The surface that the binder covered was a long, mostly helical face of a type III secretion protein from Rhodobacterales, where hydrophobic side chains lay among charged ones. The binder was a 70-residue minibinder. All structures and binding effects described here came from computation, and none was an experimental finding.

The target sequence: MREFASLVAVRNRKLDRFRAAEQQAKRERFQAVKAVEEARAAVEDYRKEIMTLELDLLNEVLNTRVTVTDLTAIEHTLKEAEEKAHALMDDVRQAEDALLEAEETQRQASLDKRAAQASLNKSTEILNILKEDHKAALVQAEDAEIDAFVEVRYGRAGASR

The starting binder: DVIEQLRKVIQRVREKIDENDGDDEQTKNLILILEKLMAILDYFERRKAFFDAHADDSDRRRRRRRRRRR

The binder's second helix made most of the contacts, while its first helix touched target Leu58. Each variant was compared with the parent sequence, meaning the best design up to that point.

The first variant changed binder phenylalanine 51 to proline and arginine 61 to lysine, and ranked level with the parent sequence. Phe51 had rested on target Arg47, and Arg61 on the similarly charged target Arg40. Neither new residue held a steady contact, and the pose shifted. Proline usually disrupts helices, so the tie was no sign that it suited this position.

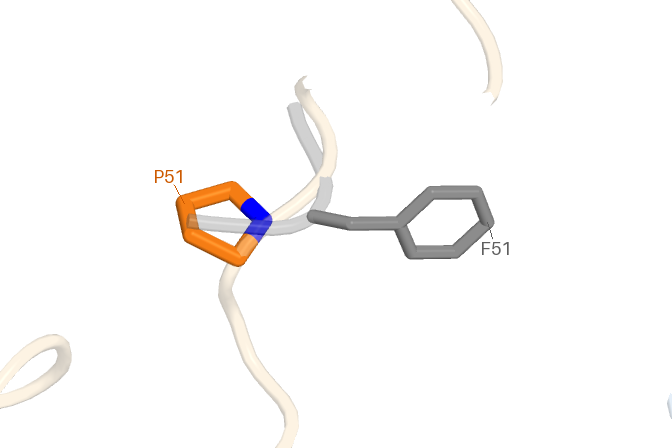
Binder phenylalanine 51 to proline, with the old binder laid onto the new pose and no target residue near enough to draw; close-ups show old side chains in gray, new ones in orange and target residues in blue. Each close-up shows one of several predicted models, with close polar atoms joined by dashes; only those that persist from model to model count as bonds in the text.

Changing binder asparagine 29 to lysine and phenylalanine 50 to valine was predicted to weaken binding. Asn29 had only grazed target Val68, whereas Phe50 had covered target Ala85, His86 and Met89. No reliable pose emerged. Valine may have been too short for that patch, although the lysine could have contributed.

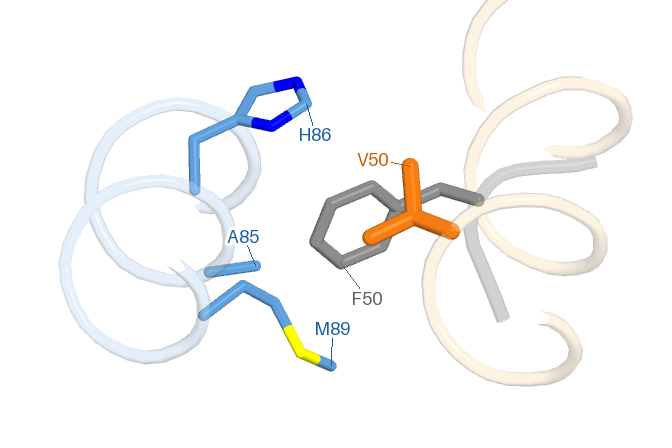
Binder phenylalanine 50 to valine, beside target Ala85, His86 and Met89.

With binder valine 2 changed to isoleucine and phenylalanine 44 to asparagine, the next variant scored far below the parent sequence. Val2 had touched target Leu58, and Phe44 had lain against target Glu54. The new pose was too uncertain to read, but trading a large ring for a small polar group seemed the likelier cause.

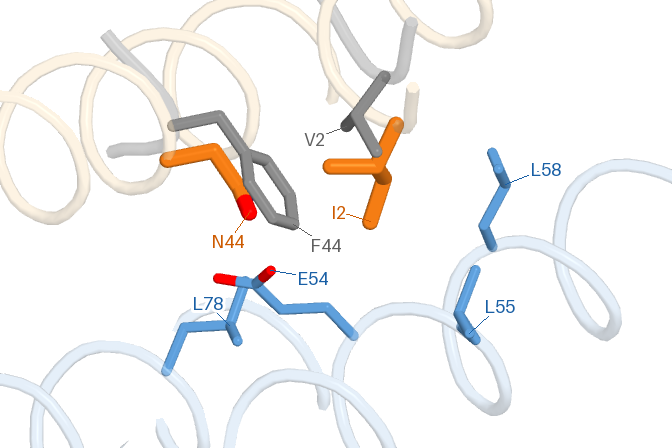
Binder valine 2 to isoleucine and phenylalanine 44 to asparagine, with target Glu54, Leu55, Leu58 and Leu78.

Binder histidine 54 to tyrosine, together with aspartate 57 to arginine, was predicted to boost binding greatly. Tyr54 kept the histidine's contacts with target Val43 and Met89, though not with target Arg47. Asp57 had faced the like charge of target Glu96; Arg57 formed a salt bridge with it and touched target Met89, while coming near target Arg93. Turning repulsion into attraction plausibly helped, as might the larger ring. Both replacements entered the parent sequence.

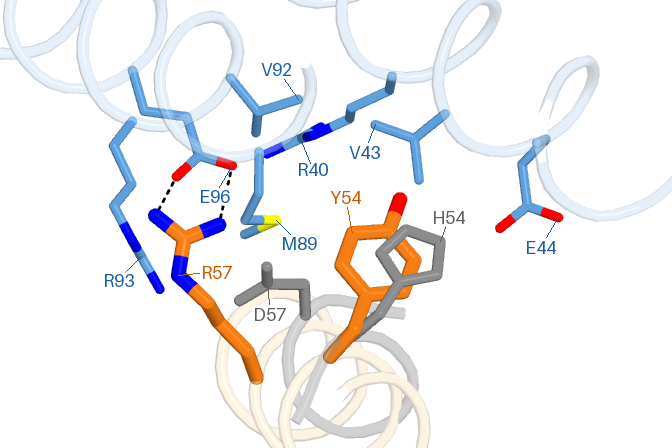
Binder histidine 54 to tyrosine and aspartate 57 to arginine, among target Arg40, Val43, Glu44, Met89, Val92, Arg93 and Glu96.

A variant taking binder leucine 37 to arginine and arginine 46 to leucine ranked far worse. Arg37 retained the leucine's contact with target Leu71 and hydrogen-bonded to the backbone of target Val61 and Asn63, but it brought a charge into hydrophobic surroundings. Leu46 gave up the salt bridge to target Glu82. Either change could have outweighed the new packing gained against target Val61 and Leu62.

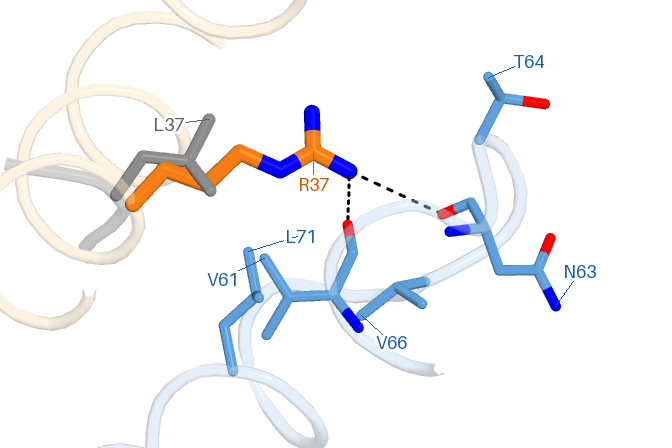
Binder leucine 37 to arginine, near target Val61, Asn63, Thr64, Val66 and Leu71.

Changing binder phenylalanine 50 to leucine and alanine 55 to aspartate was predicted to strengthen binding. Leu50 stayed on target His86 and Met89, perhaps supplying reach that valine had lacked. Ala55 had made no lasting contact, whereas Asp55 formed a salt bridge with target Arg47. Nearby, binder Phe51 gained target Met89 and binder Tyr54 gained target Val92. The pair was carried forward, with the credit undivided.

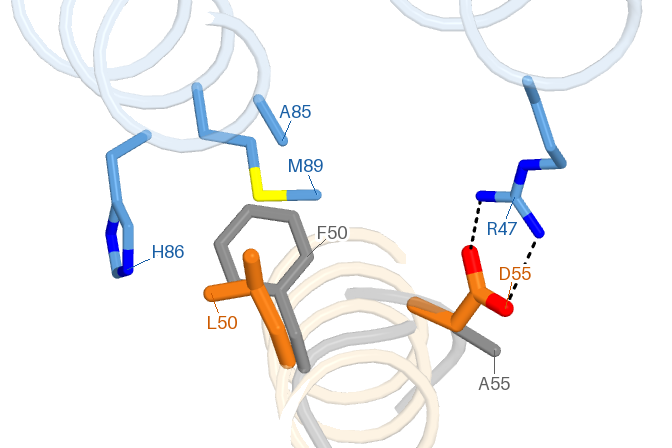
Binder phenylalanine 50 to leucine and alanine 55 to aspartate, with target Arg47, Ala85, His86 and Met89.

Binder isoleucine 33 to threonine and arginine 61 to lysine left the ranking essentially unchanged. Threonine, also branched, preserved the contact with target Leu71. Arg61 had by now paired with target Glu96, which lysine only brushed, so that salt bridge appeared dispensable.

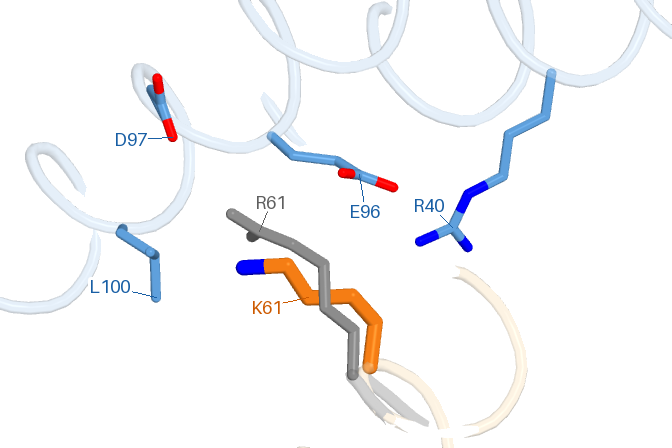
Binder arginine 61 to lysine, near target Arg40, Glu96, Asp97 and Leu100.

The variant with binder leucine 32 to glutamine and arginine 65 to lysine scored about the same as the parent sequence. Gln32 still lay against target Val68. Lys65 lost a salt bridge to target Glu103 but also escaped the like charge of target Arg29, and those effects may have cancelled.

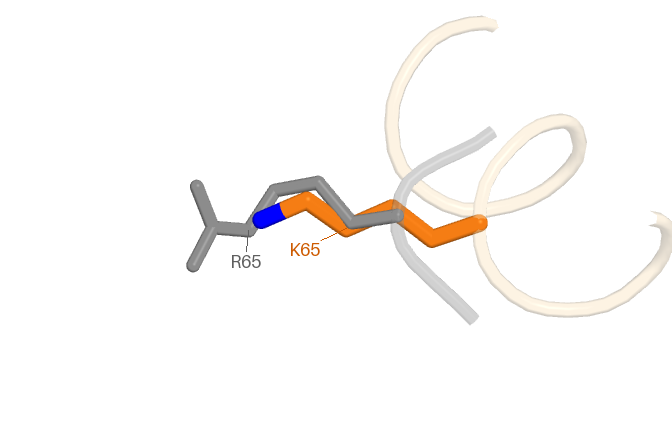
Binder arginine 65 to lysine, with the old binder laid onto the new pose and no target residue within drawing range.

Changing binder isoleucine 40 to methionine and tyrosine 54 to phenylalanine made no clear difference to predicted binding. The flexible methionine kept target Ile74 and exchanged target Leu71 and Leu78 for Leu57, Leu58 and Val61. Phe54 covered target Val43, Met89 and Val92 just as tyrosine had, suggesting that the ring mattered more than its hydroxyl.

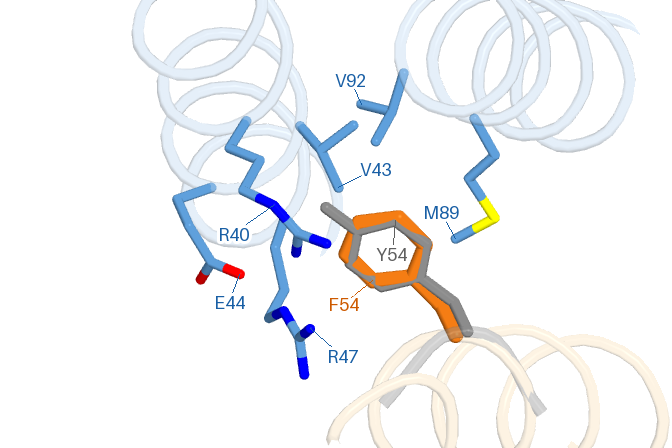
Binder tyrosine 54 to phenylalanine, among target Arg40, Val43, Glu44, Arg47, Met89 and Val92.

Binder isoleucine 40 to methionine, now paired with arginine 47 to isoleucine, ranked higher than the parent sequence. Met40 settled against target Leu57, Val61 and Ile74. Binder Ile47 surrendered the arginine's salt bridge to target Glu54 and instead packed against target Ile50 and Glu82, while the first helix gained contacts around target Leu55 and Leu58. Since methionine had brought no gain in the previous pairing, the new hydrophobic contact at 47 was the likelier source, though it was never tested alone. Both replacements were kept.

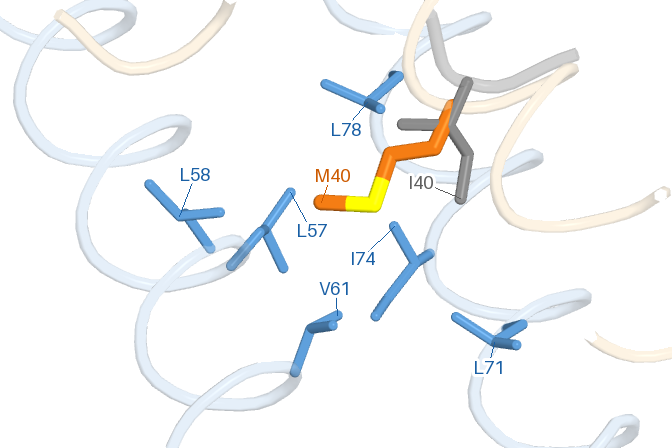
Binder isoleucine 40 to methionine, with target Leu57, Leu58, Val61, Leu71, Ile74 and Leu78.

Taking binder leucine 6 to arginine and arginine 57 to methionine was predicted to diminish binding sharply. Arg6 still touched target Leu58 and added a salt bridge to target Glu54, but binder Val2 lost target Leu58 and binder Met40 lost target Val61. Met57 made no steady contact, where the arginine had by then merely sat near target Arg93. The charge at position 6 may have unsettled the hydrophobic packing, though the two effects were not separated.

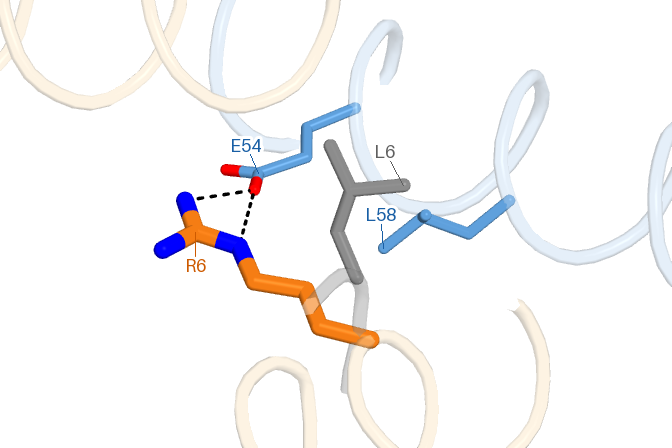
Binder leucine 6 to arginine, beside target Glu54 and Leu58.

Binder aspartate 55 to tyrosine and arginine 68 to aspartate scored on a par with the parent sequence. Asp55 had attracted target Arg47 while sitting near the like charge of target Glu44. Tyrosine lay against both and hydrogen-bonded to the glutamate, apparently an even trade. Binder position 68 had no steady contact in either form.

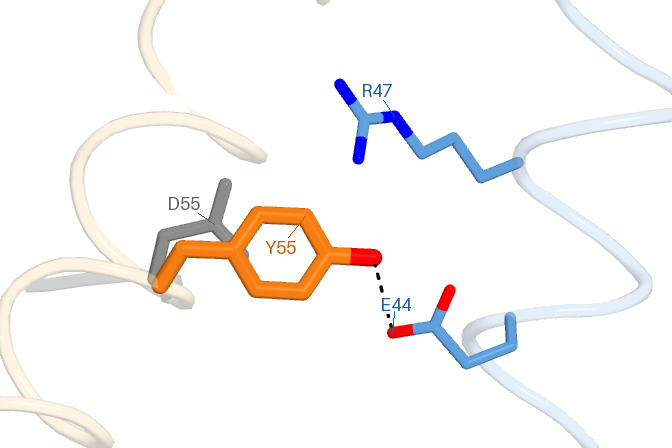
Binder aspartate 55 to tyrosine, with target Glu44 and Arg47.

When binder glutamine 5 went to arginine and arginine 46 to leucine, the ranking hardly moved. Arg5 leaned on target Leu58 as glutamine had, and Leu46 still touched target Glu82 without the salt bridge. This tolerance pointed to binder Arg37 as the more probable cause of the earlier drop involving Leu46.

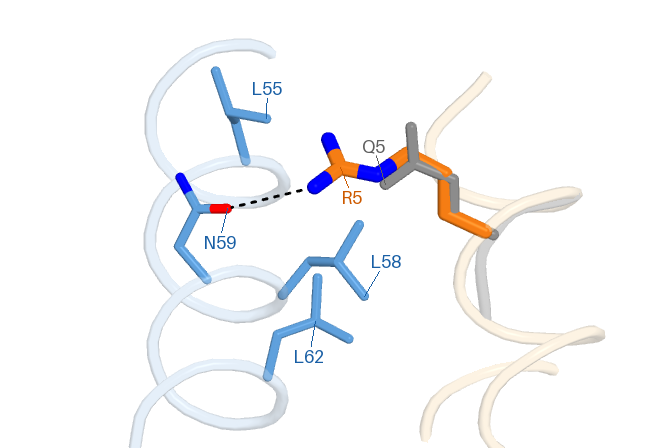
Binder glutamine 5 to arginine, near target Leu55, Leu58, Asn59 and Leu62.

A variant with binder leucine 32 to tryptophan and lysine 36 to arginine ranked neither better nor worse. Tryptophan, like leucine, only skimmed target Val68. Arg36 lost the hydrogen bond to target Thr72 but kept the packing on target Val68 and Leu71 and the salt bridge to target Glu75, so either long cationic side chain seemed to serve.

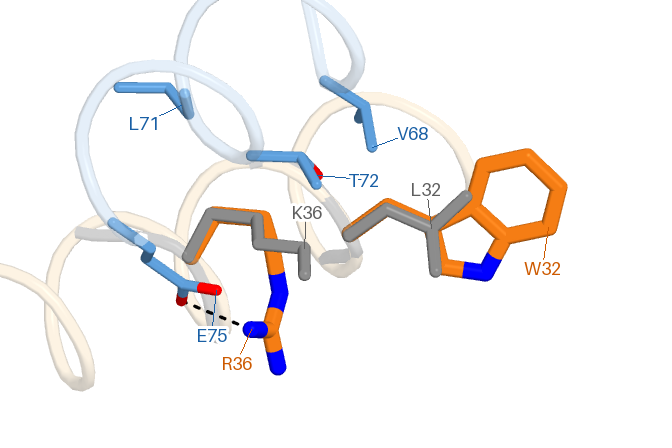
Binder lysine 36 to arginine and leucine 32 to tryptophan, with target Val68, Leu71, Thr72 and Glu75.

Binder valine 9 to leucine and arginine 68 to lysine left predicted binding much as it was. The larger leucine met target Leu62, just as valine had, and binder position 68 again stayed clear of the interface.

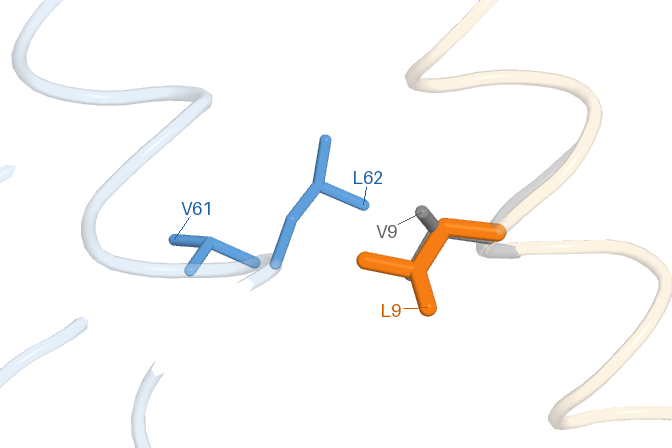
Binder valine 9 to leucine, beside target Val61 and Leu62.

Changing binder valine 9 to alanine and tyrosine 54 to phenylalanine produced a near tie. Alanine scarcely reached target Leu62, suggesting that this contact counted for little. Phe54 once more reproduced the tyrosine's packing on target Val43, Met89 and Val92.

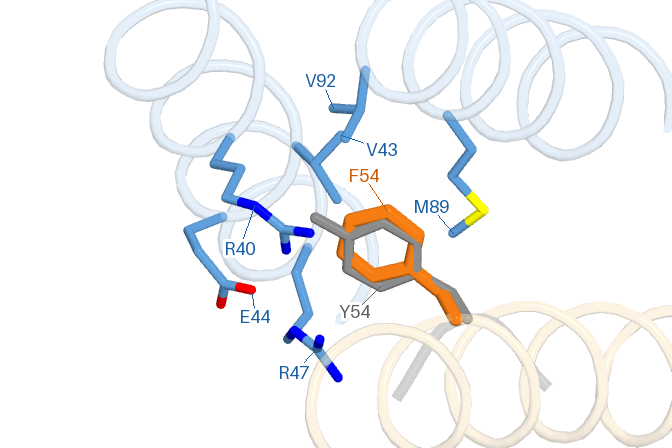
Binder tyrosine 54 to phenylalanine, surrounded by target Arg40, Val43, Glu44, Arg47, Met89 and Val92.

Binder valine 9 to tyrosine, with phenylalanine 51 to methionine, ranked alongside the parent sequence. Tyr9 added target Val61 to the contact with Leu62. Met51 kept target Arg47 and found Tyr46, but let go of target Ile50, Ala85 and Met89. Gains and losses may have balanced.

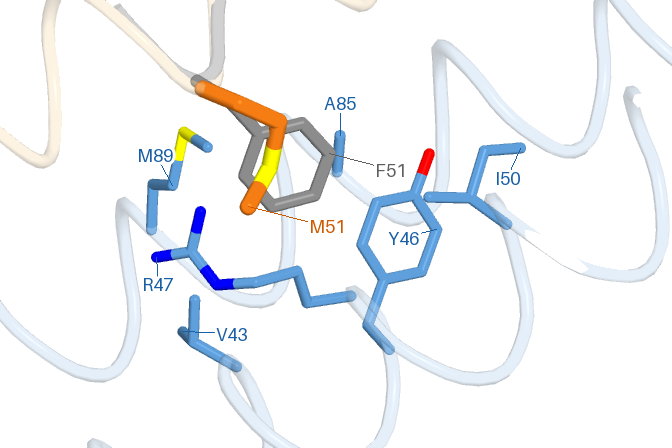
Binder phenylalanine 51 to methionine, among target Val43, Tyr46, Arg47, Ile50, Ala85 and Met89.

The best design overall was therefore the variant that introduced binder Met40 and Ile47, on top of Leu50, Tyr54, Asp55 and Arg57. It ranked far better than the starting binder, and its interface was predicted with confidence.

Its sequence: DVIEQLRKVIQRVREKIDENDGDDEQTKNLILILEKLMAMLDYFERIKALFDAYDDRSDRRRRRRRRRRR

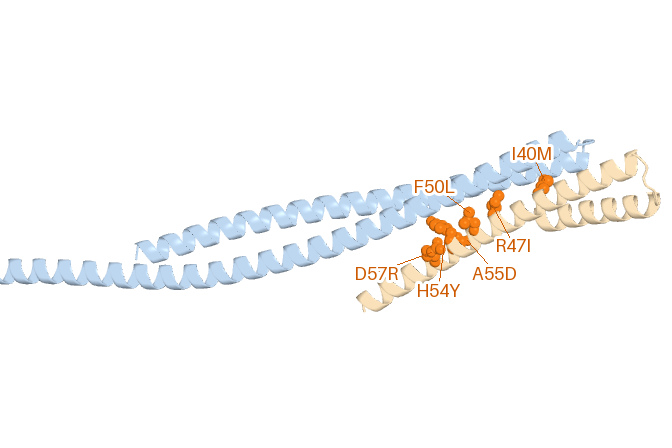
The whole final complex, with the target in pale blue, the binder in pale orange and side chains that differ from the start as orange spheres.

What the predictions favored on this target was a continuous hydrophobic stripe with suitable charges along its edges. At one end, binder Leu6, Leu37 and Met40 covered the patch formed by target Leu57, Leu58, Val61, Leu71 and Ile74. In the middle, binder Phe44 lay on target Glu54 and Leu78, and binder Ile47 on target Ile50. Further along, binder Leu50 and an aromatic ring at 54 covered target Met89 and its neighbors. The edges suited lysine or arginine at binder 36, facing target Glu75, and aspartate or tyrosine at binder 55, facing target Arg47. Binder positions 9, 32 and 68 tolerated varied side chains.

Although every replacement was judged in a pair, the predictions argued against a charge at binder 6 or 37, a small side chain at binder 44 or 50, and an acid at binder 57 opposite target Glu96. New salt bridges and hydrogen bonds did not rescue variants that placed arginine in the hydrophobic stripe.